User: The target is the crAss001_48 related protein from Burkholderia: MTVANRPDYQQRVIDEREQLAERLVSLERFVASQKFMELHRCDRFLLSAQLGAMKQYEQLLQERIWRFE

The starting antibody Fv is: VH: EVKLQESGPSLVKPSQTLSLTCSVTGDSVTSNYWSWIRQFPGNRLEYMGFVSLAGRTYYNPSLKSRISITRDTSKNQYYLDLNSVTTEDTAVYYCANGQFTYWGQGTTVTVSS VL: DIELTQSPATLSVTPGNSVSISCRASQSIKRKKKLSHLFWYQQKSHESPRLLIKYASILESGIPSRFSGSGSGTDFTLSINSVETEDLAVYFCQQAYNKRVTFGGGTKLEIK

This is the structural model for those sequences.
Amino acid sequence: MTVANRPDYQQRVIDEREQLAERLVSLERFVASQKFMELHRCDRFLLSAQLGAMKQYEQLLQERIWRFE
Amino acid sequence: EVKLQESGPSLVKPSQTLSLTCSVTGDSVTSNYWSWIRQFPGNRLEYMGFVSLAGRTYYNPSLKSRISITRDTSKNQYYLDLNSVTTEDTAVYYCANGQFTYWGQGTTVTVSS
Amino acid sequence: DIELTQSPATLSVTPGNSVSISCRASQSIKRKKKLSHLFWYQQKSHESPRLLIKYASILESGIPSRFSGSGSGTDFTLSINSVETEDLAVYFCQQAYNKRVTFGGGTKLEIK
């Protein structure tokens, strides 16, 4: 089966996953930075938890995309 | 911290089924997709397949109907079954998460009479 | 399947010098303007592989900055600046563009 004319929702999922990957890269860099260590402990906790949630979301999106193949 | 540990026999006879267990700690087996990878003598790595967050499986076509990957959420484990093994299945077997950021230590399985 | 071809197969280097390892994909592993789904691993003797580089160029947390990755689409390079003796290992590239995950054949880095 060709995918030349992918349904719009599938393209939105692909685009979202790729944007999320870019945001994940940026957040991982920040969490590893000295500036992150200078934040209040509550903010450090929340950002680390946010990173974890974003990784799980990216995994789900990746699996959905693989199902379009 | 996520940790993975392979367990199972180190010696399997040809034509038998190789069965391995991966024990997962520090994460739930339902929170990621989980993979099996093997490494042949000479370092070549082969991806064998995964079980997804939803419990669905993907298998490398090179292994076709010989492979089964399952999981047990109550024990927080996932499993590899490889049927009808030959000496060519001799390898180090690794479990890993889907992003390959966590790997088990590997378990050597020799297929020999 | 997307084949990954690494070169060279073996590389010898004196500590302090820099090296580059090549990985070529048989087809593009990038969706348009997006990240390339290419990853690099280090495997020391008697150990499991360790992730070094994500998405061709992103250093994994905890990995020394002397490691870097570059390239896009089909041609990728792992660079190690000022190689240290602990860098003795086999290095693999890997693609996750599709569910048929594949690895390169490996490059053995030897230290003189």
């Amino acid at each position: 089966m060709t995918v030349a004319n992918r349904p719009d929702y599938q393209q939105r999922v692909i685009d979202e996953r790729e944007q999320l990957a870019e945001r994940l890269v940026s957040l991982e860099r920040f969490v590893a930075s000295q500036k992150f260590m200078e934040l209040h402990r509550c903010d450090r906790f929340l950002l680390s938890a946010q990173l974890g949630a974003m990784k799980q979301y990216e995994q789900l999106l990746q699996e959905r995309i693989w199902r379009f193949e | 911290e996520v940790k993975l540990q392979e367990s199972g026999p180190s010696l399997v006879k040809p034509s038998q089924t190789l069965s391995l267990t991966c024990s997962v700690t520090g994460d739930s087996v339902t929170s990621n997709y989980w993979s099996w990878i093997r490494q042949f003598p000479g370092n070549r790595l082969e991806y064998m397949g995964f079980v997804s967050l939803a419990g669905r499986t993907y298998y490398n076509p090179s292994l076709k109907s010989r492979i089964s990957i399952t999981r047990d959420t109550s024990k927080n484990q996932y499993y590899l079954d490889l049927n009808s093994v030959t000496t060519e299945d001799t390898a180090v077997y690794y479990c890993a998460n889907g992003q390959f950021t966590y790997w088990g230590q590997g378990t050597t399985v020799t297929v020999s009479s | 399947d997307i084949e990954l071809t690494q070169s060279p197969a073996t590389l010898s280097v004196t500590p302090g010098n820099s090296v580059s390892i090549s990985c070529r994909a048989s087809q593009s592993i990038k969706r348009k303007k997006k990240l390339s789904h290419l990853f690099w691993y280090q495997q020391k003797s008697h150990e499991s592989p360790r992730l070094l580089i994500k998405y061709a160029s992103i250093l994994e947390s905890g990995i020394p900055s002397r490691f870097s990755g570059s390239g896009s689409g089909t041609d990728f390079t792992l660079s190690i600046n000022s190689v240290e003796t602990e860098d003795l290992a086999v290095y693999f590239c890997q693609q996750a563009y599709n569910k048929r995950v594949t690895f390169g054949g490996g490059t053995k880095l030897e230290i003189k």

How does it sit?

Expert: It lies across a mostly helical surface. The heavy chain (HC) meets target Gln59, Leu60, Glu63 and Trp66. The light chain (LC) covers a charged stretch from Arg17 to Glu28 and also reaches Trp66. Numbering is sequential along each chain. All structures and outcomes here are computed, and none is measured.

User: What happens with LC Leu35→Ile plus LC His37→Leu?

Expert: Predicted affinity decreases. Leu35 rests against target Ala21 and Glu22, and His37 hydrogen-bonds to Glu18, which leucine cannot do. The candidate has no reliable pose, so its contacts are unknown, and the starting design remains the template.

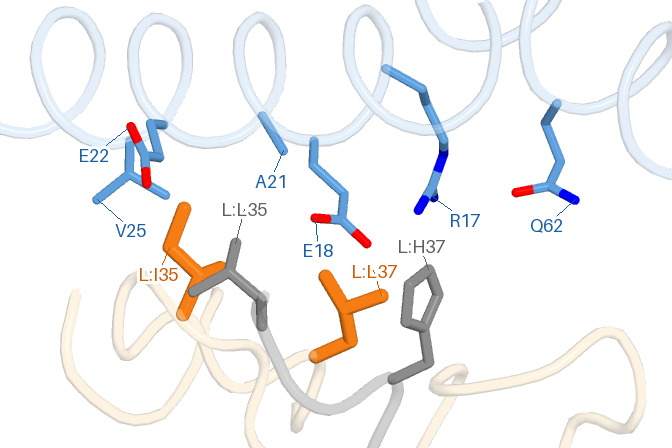
LC Leu35→Ile and His37→Leu near target Glu18, Ala21 and Glu22, with old side chains gray, new ones orange and target residues blue. Throughout, dashed lines are the polar contacts of just the one model drawn; the text counts only contacts that most of the models share.

User: And HC Leu53→Tyr with LC Tyr97→Lys?

Expert: This candidate is predicted to bind worse. In the template, Leu53 makes a hydrophobic contact with target Leu60, while Tyr97 only grazes Glu69. No dependable pose emerges, and neither mutation can be singled out.

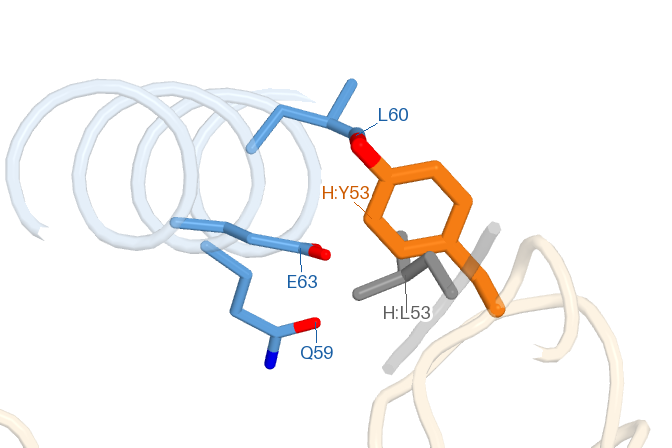
HC Leu53→Tyr near target Gln59, Leu60 and Glu63.

User: What about LC Lys99→Asn?

Expert: Predicted affinity is about the same, so the template stays. Both side chains lie against target Trp66, suggesting that this CDR-L3 contact needs no positive charge.

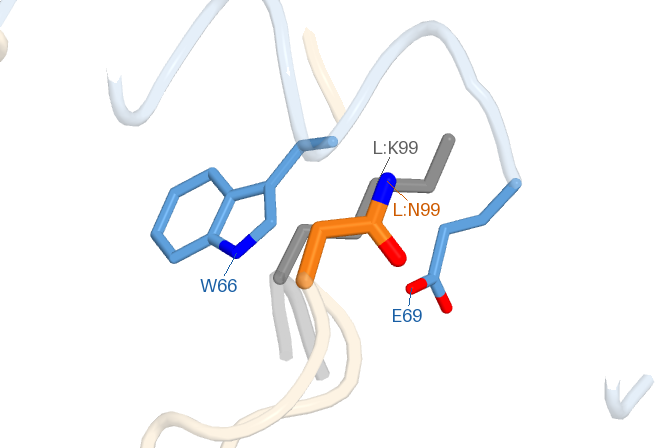
LC Lys99→Asn near target Trp66 and Glu69.

User: How does HC Arg56→His with LC His37→Leu fare?

Expert: Predicted affinity decreases. The pair removes a positive charge near target Arg67, but also the hydrogen bond to Glu18, and the pose is uncertain. Both candidates carrying Leu37 lose ground, hinting that this site prefers a polar residue, though neither isolates it.

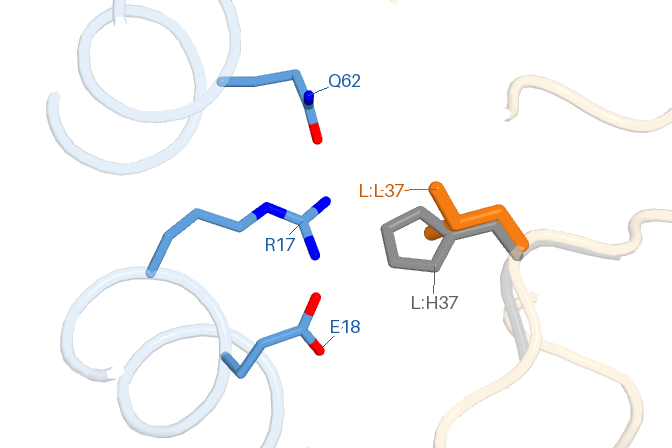
LC His37→Leu, overlaid on the earlier pose, near target Arg17, Glu18 and Gln62.

User: What does LC Ile29→Val do?

Expert: It is predicted to bind better and becomes the template. Neither residue touches the target steadily, so the smaller side chain may act by resettling CDR-L1. LC Arg31 trades its salt bridge with target Glu18 for one with Glu69 and meets Ile14, while LC Lys34 pairs with Asp15.

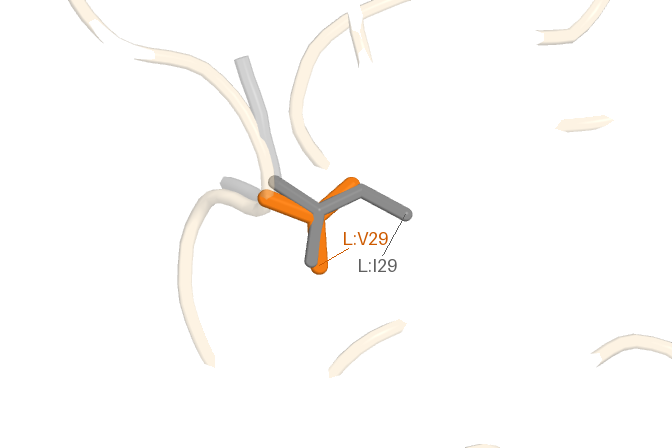
LC Ile29→Val, with no target residue close enough to draw.

User: And LC Ile58→Tyr?

Expert: Predicted affinity increases, and the mutation is carried forward. Both residues contact target Val25 from CDR-L2, but the ring may cover it more fully. CDR-L1 contacts also rearrange, with Lys34 losing its bridge to Asp15.

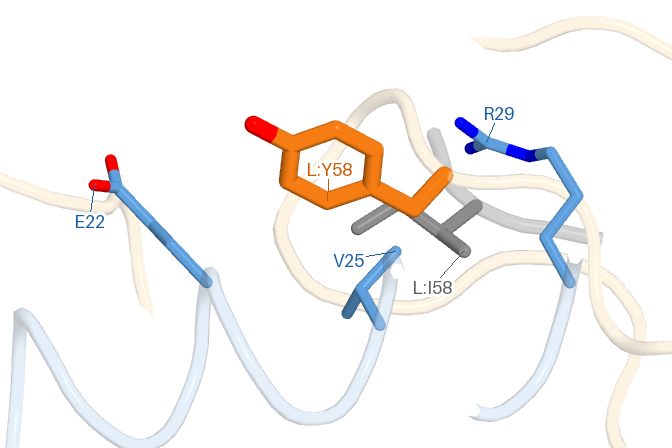
LC Ile58→Tyr near target Glu22, Val25 and Arg29.

User: What about LC Ser57→Asp?

Expert: Predicted affinity stays about level, and the template is kept. Neither serine nor aspartate makes lasting contact with the target from this CDR-L2 position, so the added charge seems to have nothing to act on.

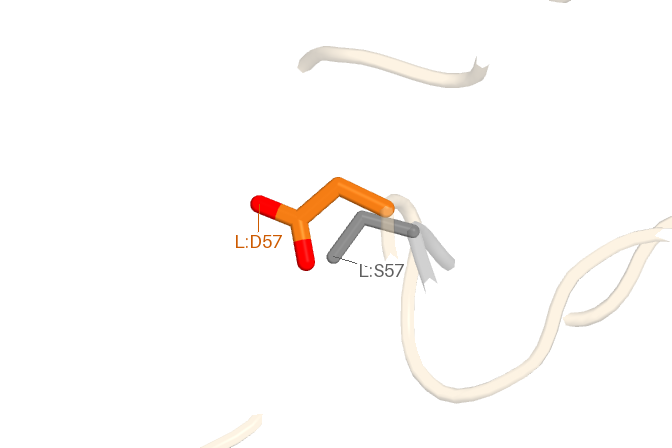
LC Ser57→Asp, with no target residue close enough to draw.

User: What comes of LC His37→Glu?

Expert: The candidate is predicted to bind better and takes over as template. A hydrogen bond to target Glu18 gives way to a salt bridge with Arg17. Although this stretch is largely acidic, position 37 can reach a positive partner, which probably explains the gain.

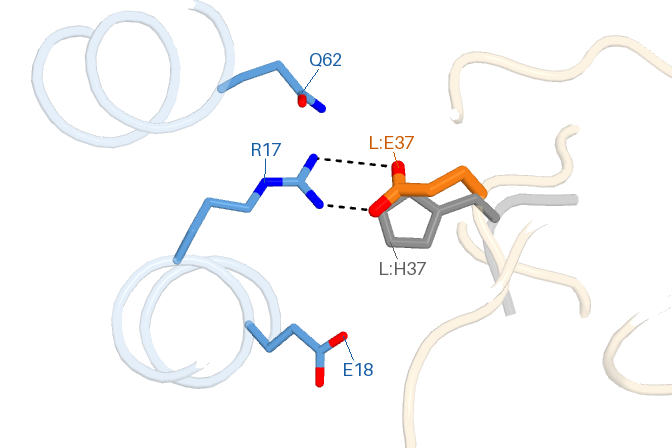
LC His37→Glu near target Arg17, Glu18 and Gln62.

User: How about LC Leu35→Ile with LC Lys99→Tyr?

Expert: Predicted affinity increases, and both mutations join the template. Position 35 still lies against target Glu18 and Glu22, and position 99 against Trp66, where an aromatic ring is a plausible partner. New hydrogen bonds link HC Tyr58 to Glu63 and LC Lys32 to Gln11. The credit cannot be divided between the mutations.

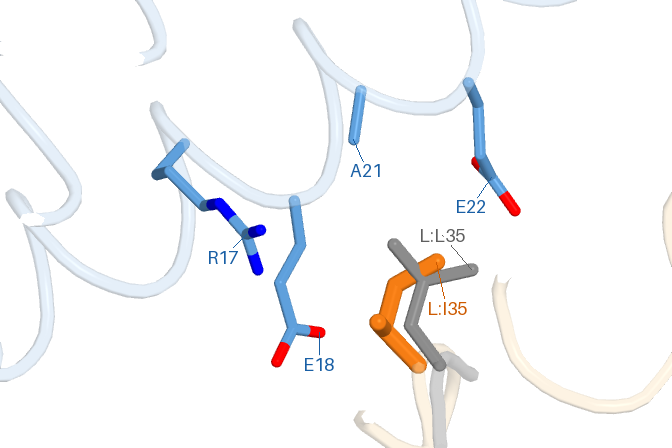
LC Leu35→Ile near target Arg17, Glu18, Ala21 and Glu22.

User: What is the effect of LC Lys32→Thr?

Expert: Predicted affinity decreases sharply. Lys32 forms a salt bridge with target Asp15, hydrogen-bonds to Gln11 and lies along Ile14 and Glu18. Short, neutral threonine touches only Glu18 and Glu22. The pose shifts, bringing LC Arg31 near the like-charged Arg17, so the lysine appears to anchor the loop.

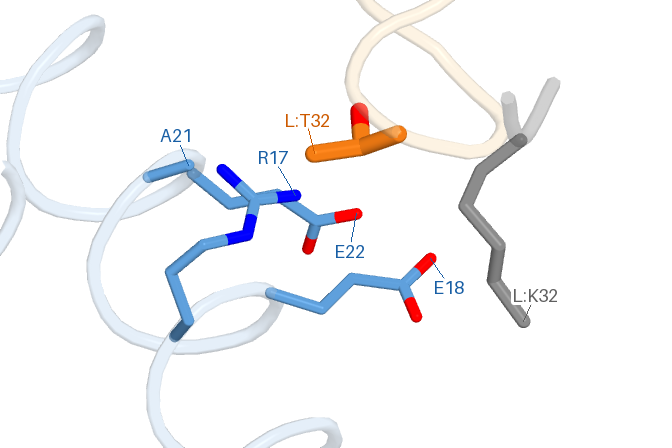
LC Lys32→Thr near target Glu18 and Glu22, with the old binder overlaid on the new pose.

User: And HC Ala54→Leu?

Expert: It is predicted to bind worse. Neither side chain has a steady target contact, yet HC Tyr33 loses its bond to the Glu63 backbone, and LC Lys32 lets go of Gln11 and Ile14. The added bulk may act indirectly.

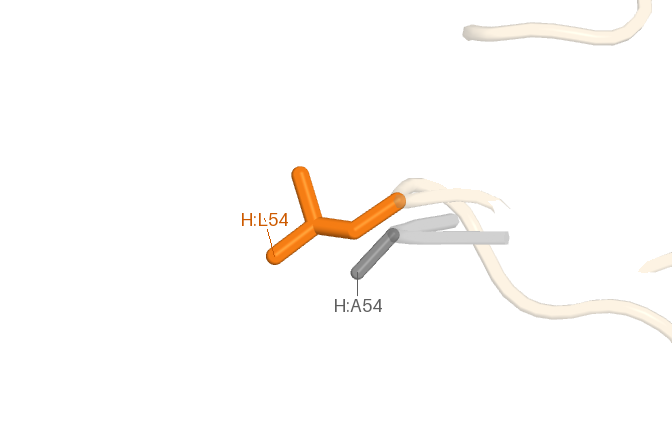
HC Ala54→Leu, with no target residue close enough to draw.

User: What about LC Lys32→Thr together with LC Tyr58→Ile?

Expert: Predicted affinity decreases. Thr32 lacks the Asp15 salt bridge and touches only target Glu22. Tyr58, which in this template covers Val25 and hydrogen-bonds to Glu22, gives way to an isoleucine lying against Glu28 and Arg29 in a shifted pose.

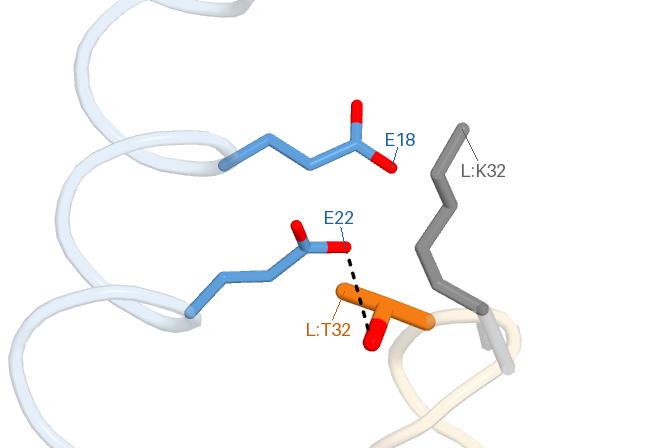
LC Lys32→Thr near target Glu18 and Glu22, with the old binder overlaid on the new pose.

User: And LC Tyr58→Ile alone?

Expert: This reversal is predicted to bind much worse. Isoleucine keeps the contact with target Val25 but cannot hydrogen-bond to Glu22, and neighboring LC Leu59 loses its backbone bond to Arg29. Tyrosine seems to supply both packing and a polar tip. The contacts do not explain why the double mutation costs less than either alone.

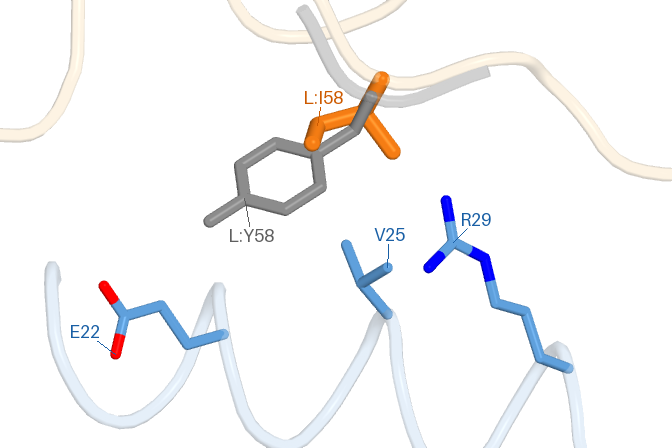
LC Tyr58→Ile near target Glu22, Val25 and Arg29.

User: On the heavy chain, what does HC Tyr58→Phe do?

Expert: Predicted affinity decreases. The ring still rests on target Glu63, but the hydroxyl's hydrogen bond is gone, as are bonds from HC Ser52 to that residue and HC Tyr33 to its backbone. The hydroxyl probably supports this whole network.

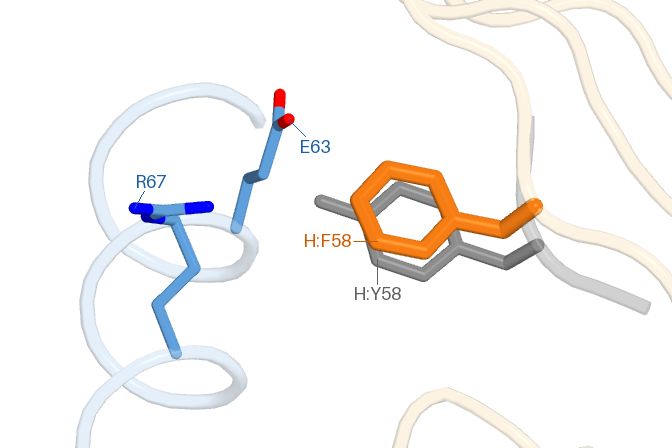
HC Tyr58→Phe near target Glu63 and Arg67.

User: How does HC Ser31→Asp compare?

Expert: Predicted affinity hardly changes, and the template stays. Serine and aspartate both just brush target Gln56 and Gln59 from CDR-H1.

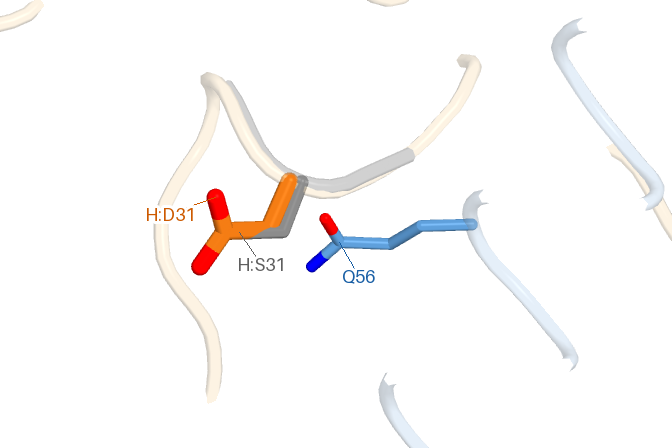
HC Ser31→Asp near target Gln56.

User: And HC Ser31→Arg?

Expert: It is predicted to bind about as well as the template, which is retained. The longer side chain reaches target Gln56 without evident benefit, so this position seems indifferent to charge.

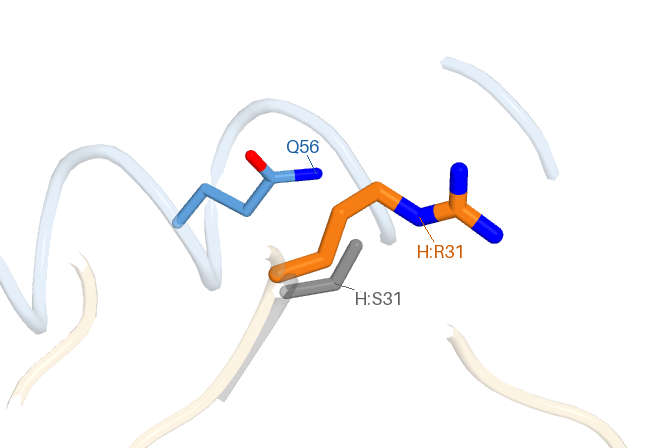
HC Ser31→Arg near target Gln56.

User: What happens with HC Ala54→Leu plus LC Lys32→Thr?

Expert: Predicted affinity decreases greatly. Leu54 now touches target Glu63, but Thr32 again lacks the links to Gln11, Ile14 and Asp15, and the pose moves. Each mutation is also unfavorable alone, threonine more so.

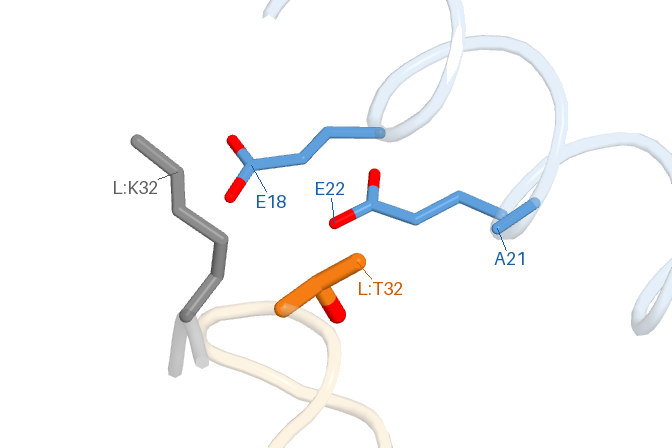
LC Lys32→Thr near target Glu18, Ala21 and Glu22, with the old binder overlaid on the new pose.

User: What about LC Lys32→Arg?

Expert: Predicted affinity is essentially unchanged, so lysine stays. Arginine keeps the salt bridge to target Asp15 and the packing on Ile14 and Glu18, while touching Gln11 without the hydrogen bond. Length and positive charge appear to be what matter.

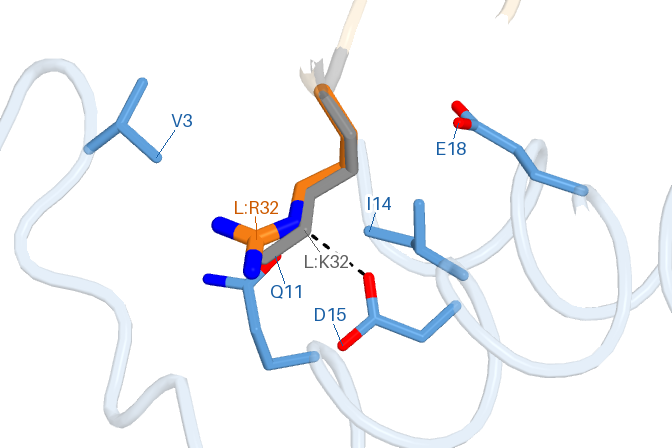
LC Lys32→Arg near target Gln11, Ile14, Asp15 and Glu18.

User: Which design is best overall, and what does this target want?

Expert: The best carries LC Ile29→Val, Leu35→Ile, His37→Glu, Ile58→Tyr and Lys99→Tyr. It is predicted to bind far better than the starting design, with a confidently modelled interface: VH: EVKLQESGPSLVKPSQTLSLTCSVTGDSVTSNYWSWIRQFPGNRLEYMGFVSLAGRTYYNPSLKSRISITRDTSKNQYYLDLNSVTTEDTAVYYCANGQFTYWGQGTTVTVSS VL: DIELTQSPATLSVTPGNSVSISCRASQSVKRKKKISELFWYQQKSHESPRLLIKYASYLESGIPSRFSGSGSGTDFTLSINSVETEDLAVYFCQQAYNYRVTFGGGTKLEIK

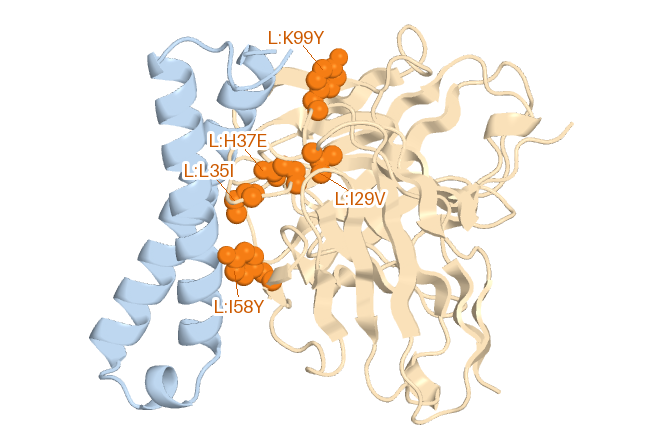
The whole final complex, with the target pale blue, the binder pale orange and side chains that differ from the start as orange spheres.

The predictions favor charges matched to their immediate partners: a long, positive side chain at LC 32 for target Asp15, and glutamate at LC 37 for Arg17. They favor tyrosine where a ring can pack while its hydroxyl bonds to a glutamate, at LC 58 for Val25 and Glu22, and at HC 58 for Glu63, alongside HC Tyr33 and Ser52. Target Trp66 is held by the aromatic HC Tyr33, HC Phe50 and LC Tyr99, although LC Tyr99 and Ile35 are supported only as a pair. Valine is preferred to isoleucine at LC 29, away from the interface, while HC 31 tolerates either charge.

They disfavor a short, neutral residue at LC 32, replacing either Tyr58 with a side chain lacking the hydroxyl, added bulk at HC 54 and, less certainly, leucine at LC 37.